The target is a DUF3168 domain-containing protein from Xanthomonadaceae. Its binding site spans the face of several strands and the loops beside them.

Target sequence: MAEVARDWAILQNLQARLRTISIANGYRTDIGTDVALERPRTAPVAPMITLYAGGRTYPQDAQSRTEREFTLVVEIRVPVSVDAPNEMAVAADADVEQALDAYLPQPLALPLVFEESLVLEQPDGVPELVVQQMYSTRYRR

The starting design is a 66-residue minibinder that meets this site with two helices.

Starting sequence: SEEERLKRKARGLRIYISYLENLADVVAGAADYDGKLYGNVMASLNATRRELQATEDALAEVQRRN

Binder helix 1 lies across the target's strand residues V73, V130 and M134 and reaches two loops, one around R39 and one running from L120 to V126. Helix 2 also rests against the latter loop. All structures here come from modelling, and every effect on binding is predicted from them rather than measured. Each variant is compared with the current lead, which at first is the starting design.

## V41E

Binder V41, on helix 2, rests against the target's P123. What happens when this small nonpolar side chain becomes a longer, charged glutamate?

Result: Predicted binding is far weaker, and the variant cannot be placed on the target with confidence. A likely reason is that a carboxylate pressed against a proline ring loses water and finds no polar partner in return.

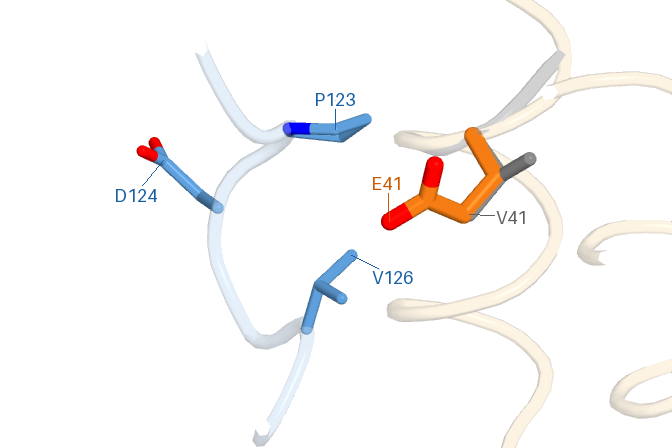
V41E laid onto the earlier design's pose, with the old side chain gray, the new one orange and target residues P123, D124 and V126 blue. These views use one predicted model apiece and draw its polar contacts as dashes; only those that persist from model to model count as bonds in the text.

## N22D

On helix 1, binder N22 lies against the target's R39. How does aspartate, similar in shape but negatively charged, fare beside that arginine?

Result: Predicted binding is about the same, and the substitution is not kept. D22 retains the contact and forms a salt bridge with R39. Elsewhere, binder R11 gains a hydrogen bond to target T71, while binder V26 loses touch with target R41. The new ion pair may only just repay the cost of taking its charges out of water.

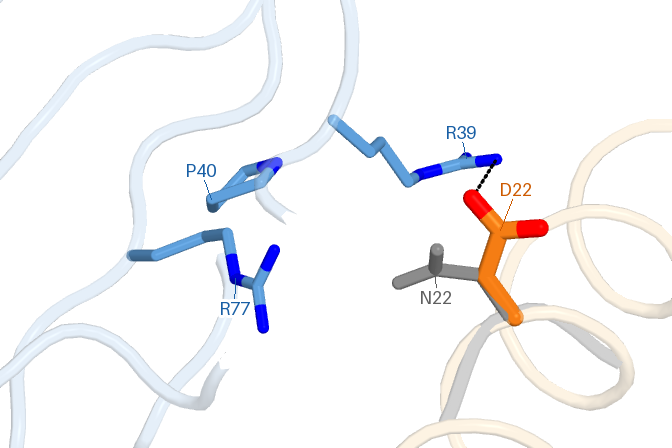
N22D with target residues R39, P40 and R77.

## S44D

Binder S44, on helix 2, touches the target's P123. What does an aspartate do in its place?

Result: This variant is predicted to bind worse. D44 still touches P123, so the contacts alone do not explain the loss. The charge may be unwelcome beside a nonpolar ring, in a target loop that already carries the acidic E121 and D124.

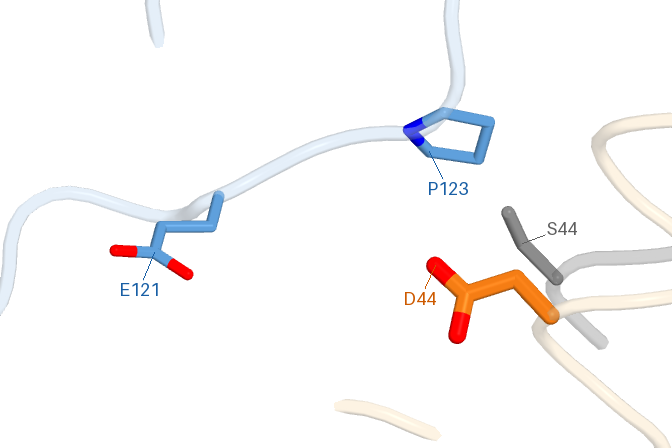
S44D with target residues E121 and P123.

## S44T

Threonine keeps the hydroxyl of binder S44 and adds a methyl group. Does that extra bulk matter next to the target's P123?

Result: The predicted effect is neutral, so serine stays. T44 makes the same contact with P123, which suggests that the methyl fits but has little to add.

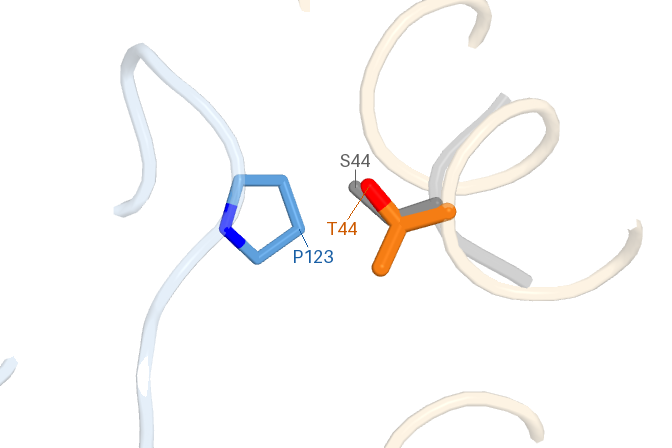
S44T with target residue P123.

## Y19F

Binder Y19, on helix 1, nestles against the target's L120, Q122 and V130 and hydrogen-bonds to Q122 and E128. What follows if phenylalanine keeps the ring but drops the hydroxyl?

Result: The substitution is predicted to destabilize the complex. F19 still lies against L120, Q122 and V130, but the hydrogen bonds are gone. Since the packing survives, the loss most likely reflects those bonds.

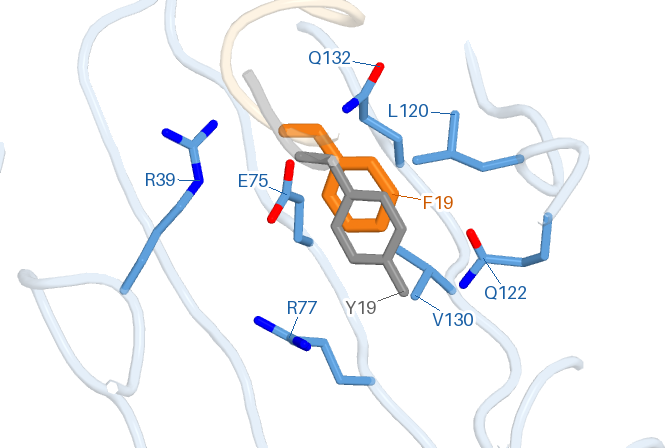
Y19F with target residues including L120, Q122 and V130.

## S44P

Proline has no hydroxyl and restricts the backbone. How does it serve in place of binder S44, where helix 2 meets the target's P123?

Result: Predicted binding is essentially unchanged, and the current lead stands. P44 keeps the contact with P123, and binder R11 now touches and hydrogen-bonds to target T71. Proline often strains a helix, but any such cost here appears to be small or offset.

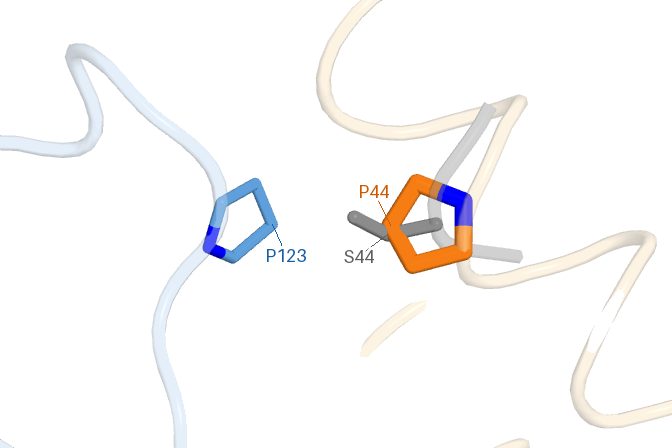
S44P with target residue P123.

## L37E

Binder L37, on helix 2, covers G125 and V126 in the target's loop. What is the effect of glutamate, which is similar in size but charged?

Result: The predicted effect is strongly negative, and modelling finds no reliable arrangement of the complex. Leucine probably shields a nonpolar patch that a charged group cannot cover without penalty, much as valine seems to at binder position 41.

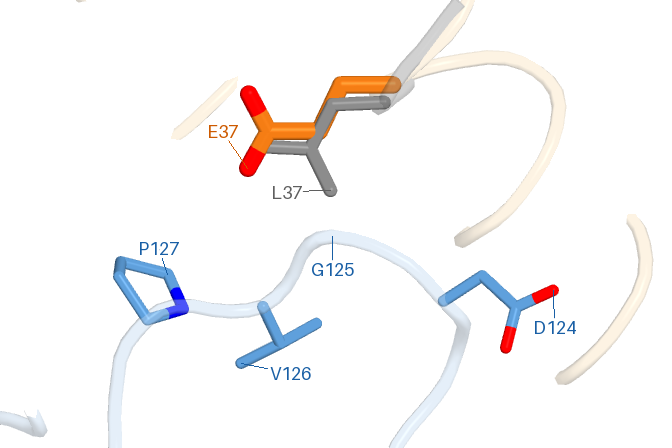
L37E laid onto the earlier design's pose, with target residues D124, G125, V126 and P127.

## Y19Q

Binder Y19 offers a ring to the target's L120 and V130, and hydrogen bonds to Q122 and E128. How does glutamine, which can form hydrogen bonds but has no ring, compare?

Result: The variant is predicted to bind far worse, and its placement is too uncertain for contacts to be read. The drop exceeds that for Y19F, suggesting that the ring provides packing a flexible amide cannot replace.

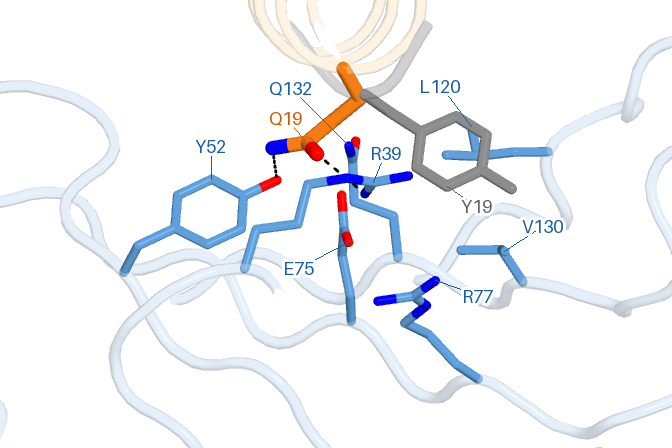
Y19Q with target residues including L120, V130 and Q132.

## Y19E

The target's R39 and R77 lie near the spot where binder Y19 meets L120, Q122, E128 and V130. What does a glutamate make of these surroundings?

Result: Predicted binding is much weaker, again with no dependable bound structure, so tyrosine stays. Glutamate lacks the ring and may also be repelled by the target's E75 and E128. Together, the substitutions here suggest that both ring and hydroxyl contribute.

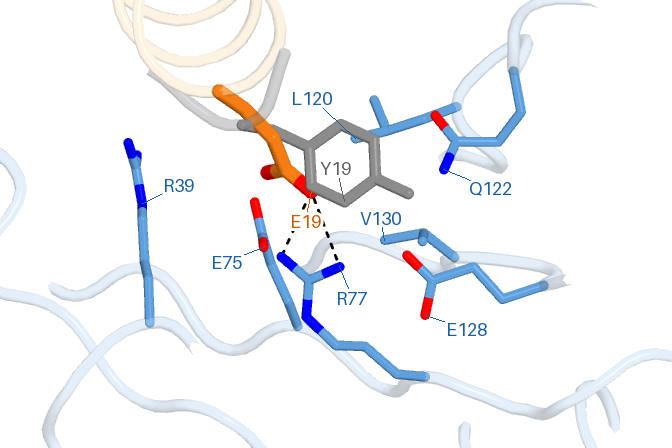
Y19E with target residues including R39, E75, R77 and E128.

## N22Y

Binder N22 touches just R39 on the target. What happens when a large aromatic tyrosine takes this helix 1 position?

Result: This variant is predicted to bind better and becomes the current lead, so N22Y is carried forward. Y22 lies against the target's R39, P40 and R77, and hydrogen-bonds to R77 and the backbone of P40. Binder V26 loses its contact with target R41. The gain plausibly comes from reach: tyrosine offers the arginines a broad face and carries its hydroxyl to partners that neither asparagine nor aspartate engages.

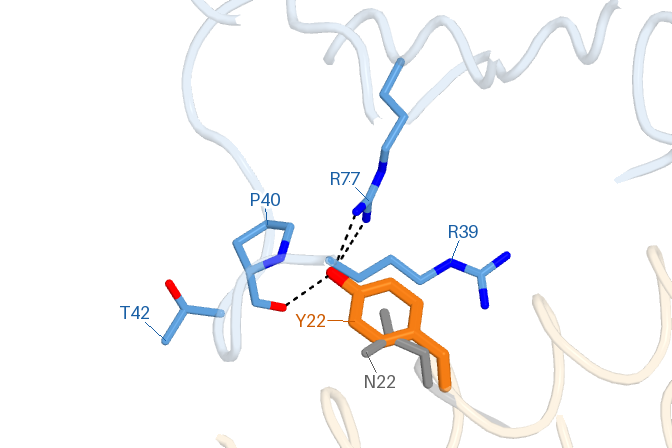
N22Y with target residues R39, P40, T42 and R77.

## S18N

One helical turn from Y22, binder S18 hydrogen-bonds to the target's R39 through both side chain and backbone. Does the larger asparagine change matters?

Result: There is no appreciable change in predicted binding, and serine is retained. N18 still hydrogen-bonds to R39, though the backbone bond goes and binder Y22 no longer rests against target P40. Either polar side chain seems an adequate partner for the arginine.

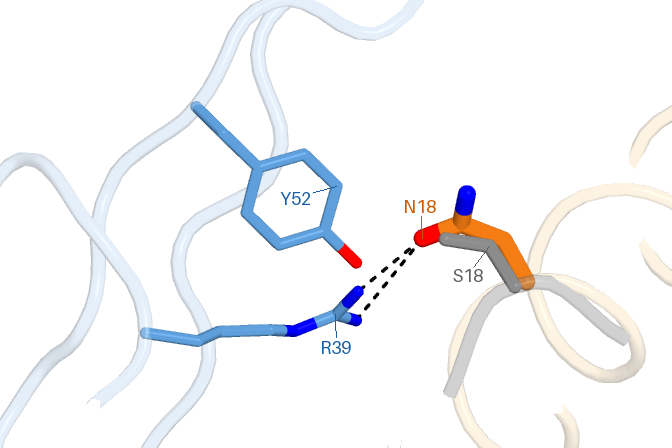
S18N with target residues R39 and Y52.

## G35A

Binder G35, in helix 2, makes no lasting contact with the target. Alanine generally suits a helix better than glycine, so what does it do here?

Result: The variant is predicted to bind about as well as the current lead and is not adopted. A35 has no regular partner on the target either. If it steadies the helix, that does not show in the outcome.

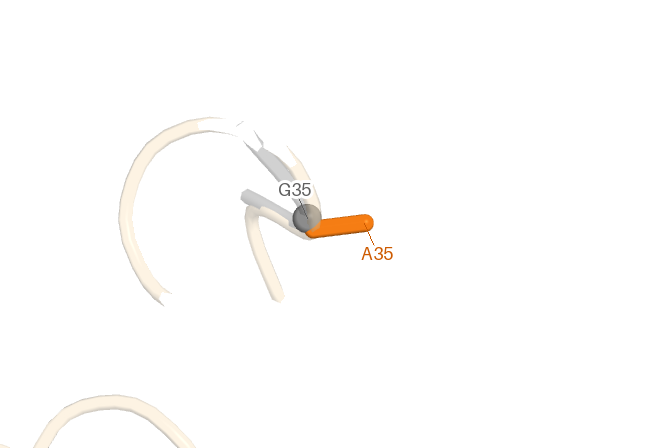
G35A, with no target residue close enough to be drawn.

## L23V

On helix 1, binder L23 leans on the target's V126. How does the shorter, branched valine do?

Result: The predicted effect is negligible, and leucine remains. V23 still reaches V126, so this nonpolar contact appears to tolerate a modest change in size.

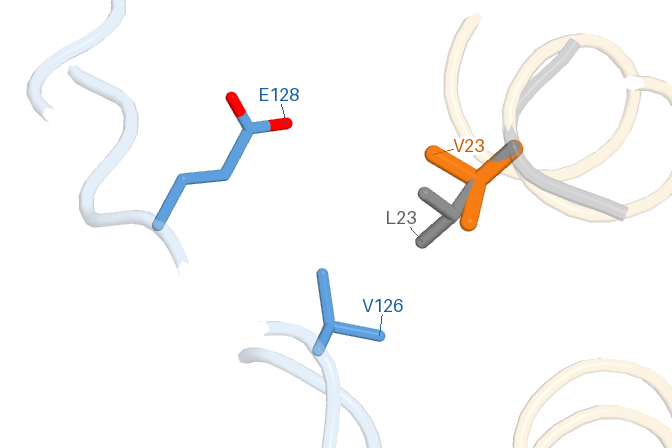
L23V with target residues V126 and E128.

## R11I

In the current lead, binder R11 on helix 1 lies against the target's M134. What comes of facing that methionine with a nonpolar isoleucine?

Result: Predicted binding hardly moves, so arginine stays. I11 only grazes M134. It may be too short to exploit that surface, and the arginine's contact there probably contributes little.

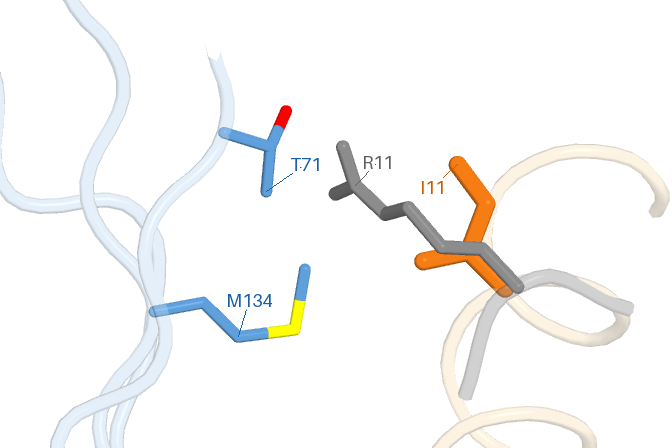
R11I with target residues T71 and M134.

## L20M

Binder L20 meets the target's P123 from helix 1. What changes with the longer, more flexible methionine?

Result: The complex is predicted to be about equally stable, and the substitution is left behind. M20 keeps the contact with P123, while binder V41 loses its own. Methionine may simply redistribute the packing around the proline.

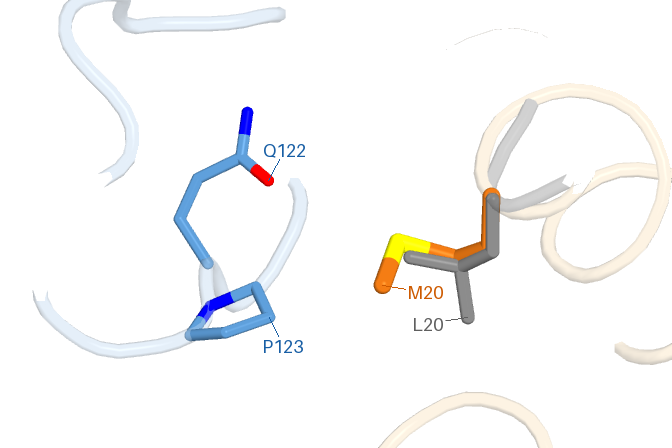
L20M with target residues Q122 and P123.

## I15M

Binder I15, on helix 1, sits on the target's strand residues V73 and M134. How does methionine suit this nonpolar patch?

Result: Predicted binding is much the same, and isoleucine is kept. M15 touches both residues, and its backbone gains a hydrogen bond to target Q132. Either side chain seems to cover the patch, and the added bond brings no evident advantage.

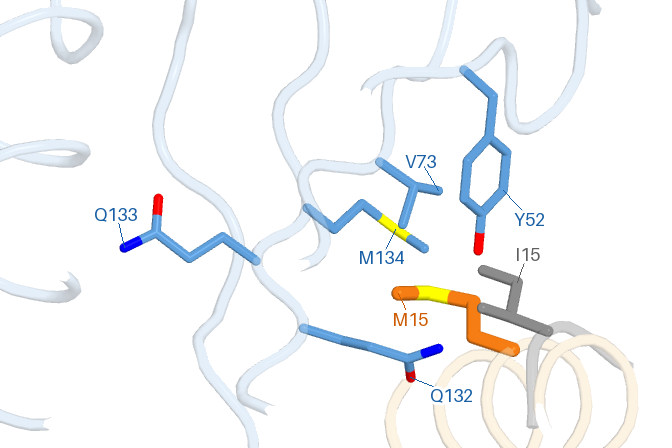
I15M with target residues including V73, Q132 and M134.

## G12R

Binder G12, on helix 1, has no consistent contact with the target. What happens when a long, positively charged arginine replaces it?

Result: The substitution is predicted to stabilize the complex, and this variant becomes the current lead. R12 forms a salt bridge with the target's E116 and lies along L118, while binder R11 gains a hydrogen bond to target T71. Arginine probably suits this stretch of strand because its hydrocarbon stem can cover the leucine as its tip meets the glutamate. Replacing glycine may also steady the helix, though this variant cannot separate the effects.

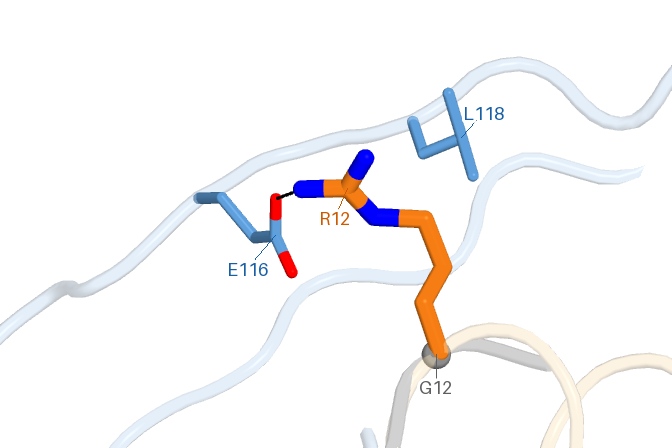
G12R with target residues E116 and L118.

## The resulting design

The best design overall is G12R/N22Y. It is predicted to bind far better than the starting design, and its interface is modelled with confidence.

Final sequence: SEEERLKRKARRLRIYISYLEYLADVVAGAADYDGKLYGNVMASLNATRRELQATEDALAEVQRRN

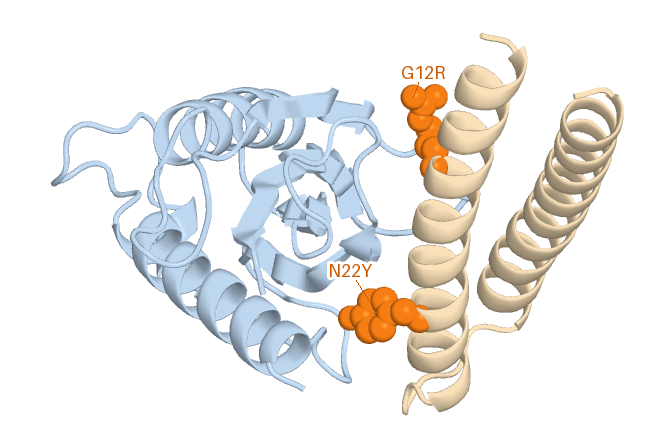
The whole final complex, with the target pale blue, the binder pale orange and the G12R/N22Y side chains as orange spheres.

## What does this target want from a binder?

The predictions favor a tyrosine at binder position 19, with its ring against the target's L120 and V130 and its hydroxyl bonded to Q122 and E128. They also favor nonpolar side chains at binder positions 37 and 41, covering the target loop from P123 to V126. Predicted binding improves when larger side chains reach new partners: tyrosine at 22 for the target's R39, P40 and R77, and arginine at 12 for E116 and L118.

There is more freedom at binder positions 15, 20 and 23, which accept the nonpolar alternatives tried, at 18, which accepts serine or asparagine, and at 44, which accepts small uncharged residues. Binder Y16 and N40 hydrogen-bond to the target's backbone, but their importance is untested. The predictions argue against removing either the ring or the hydroxyl of Y19, and against acidic side chains at binder positions 37, 41 and 44, where helix 2 meets the target's loop.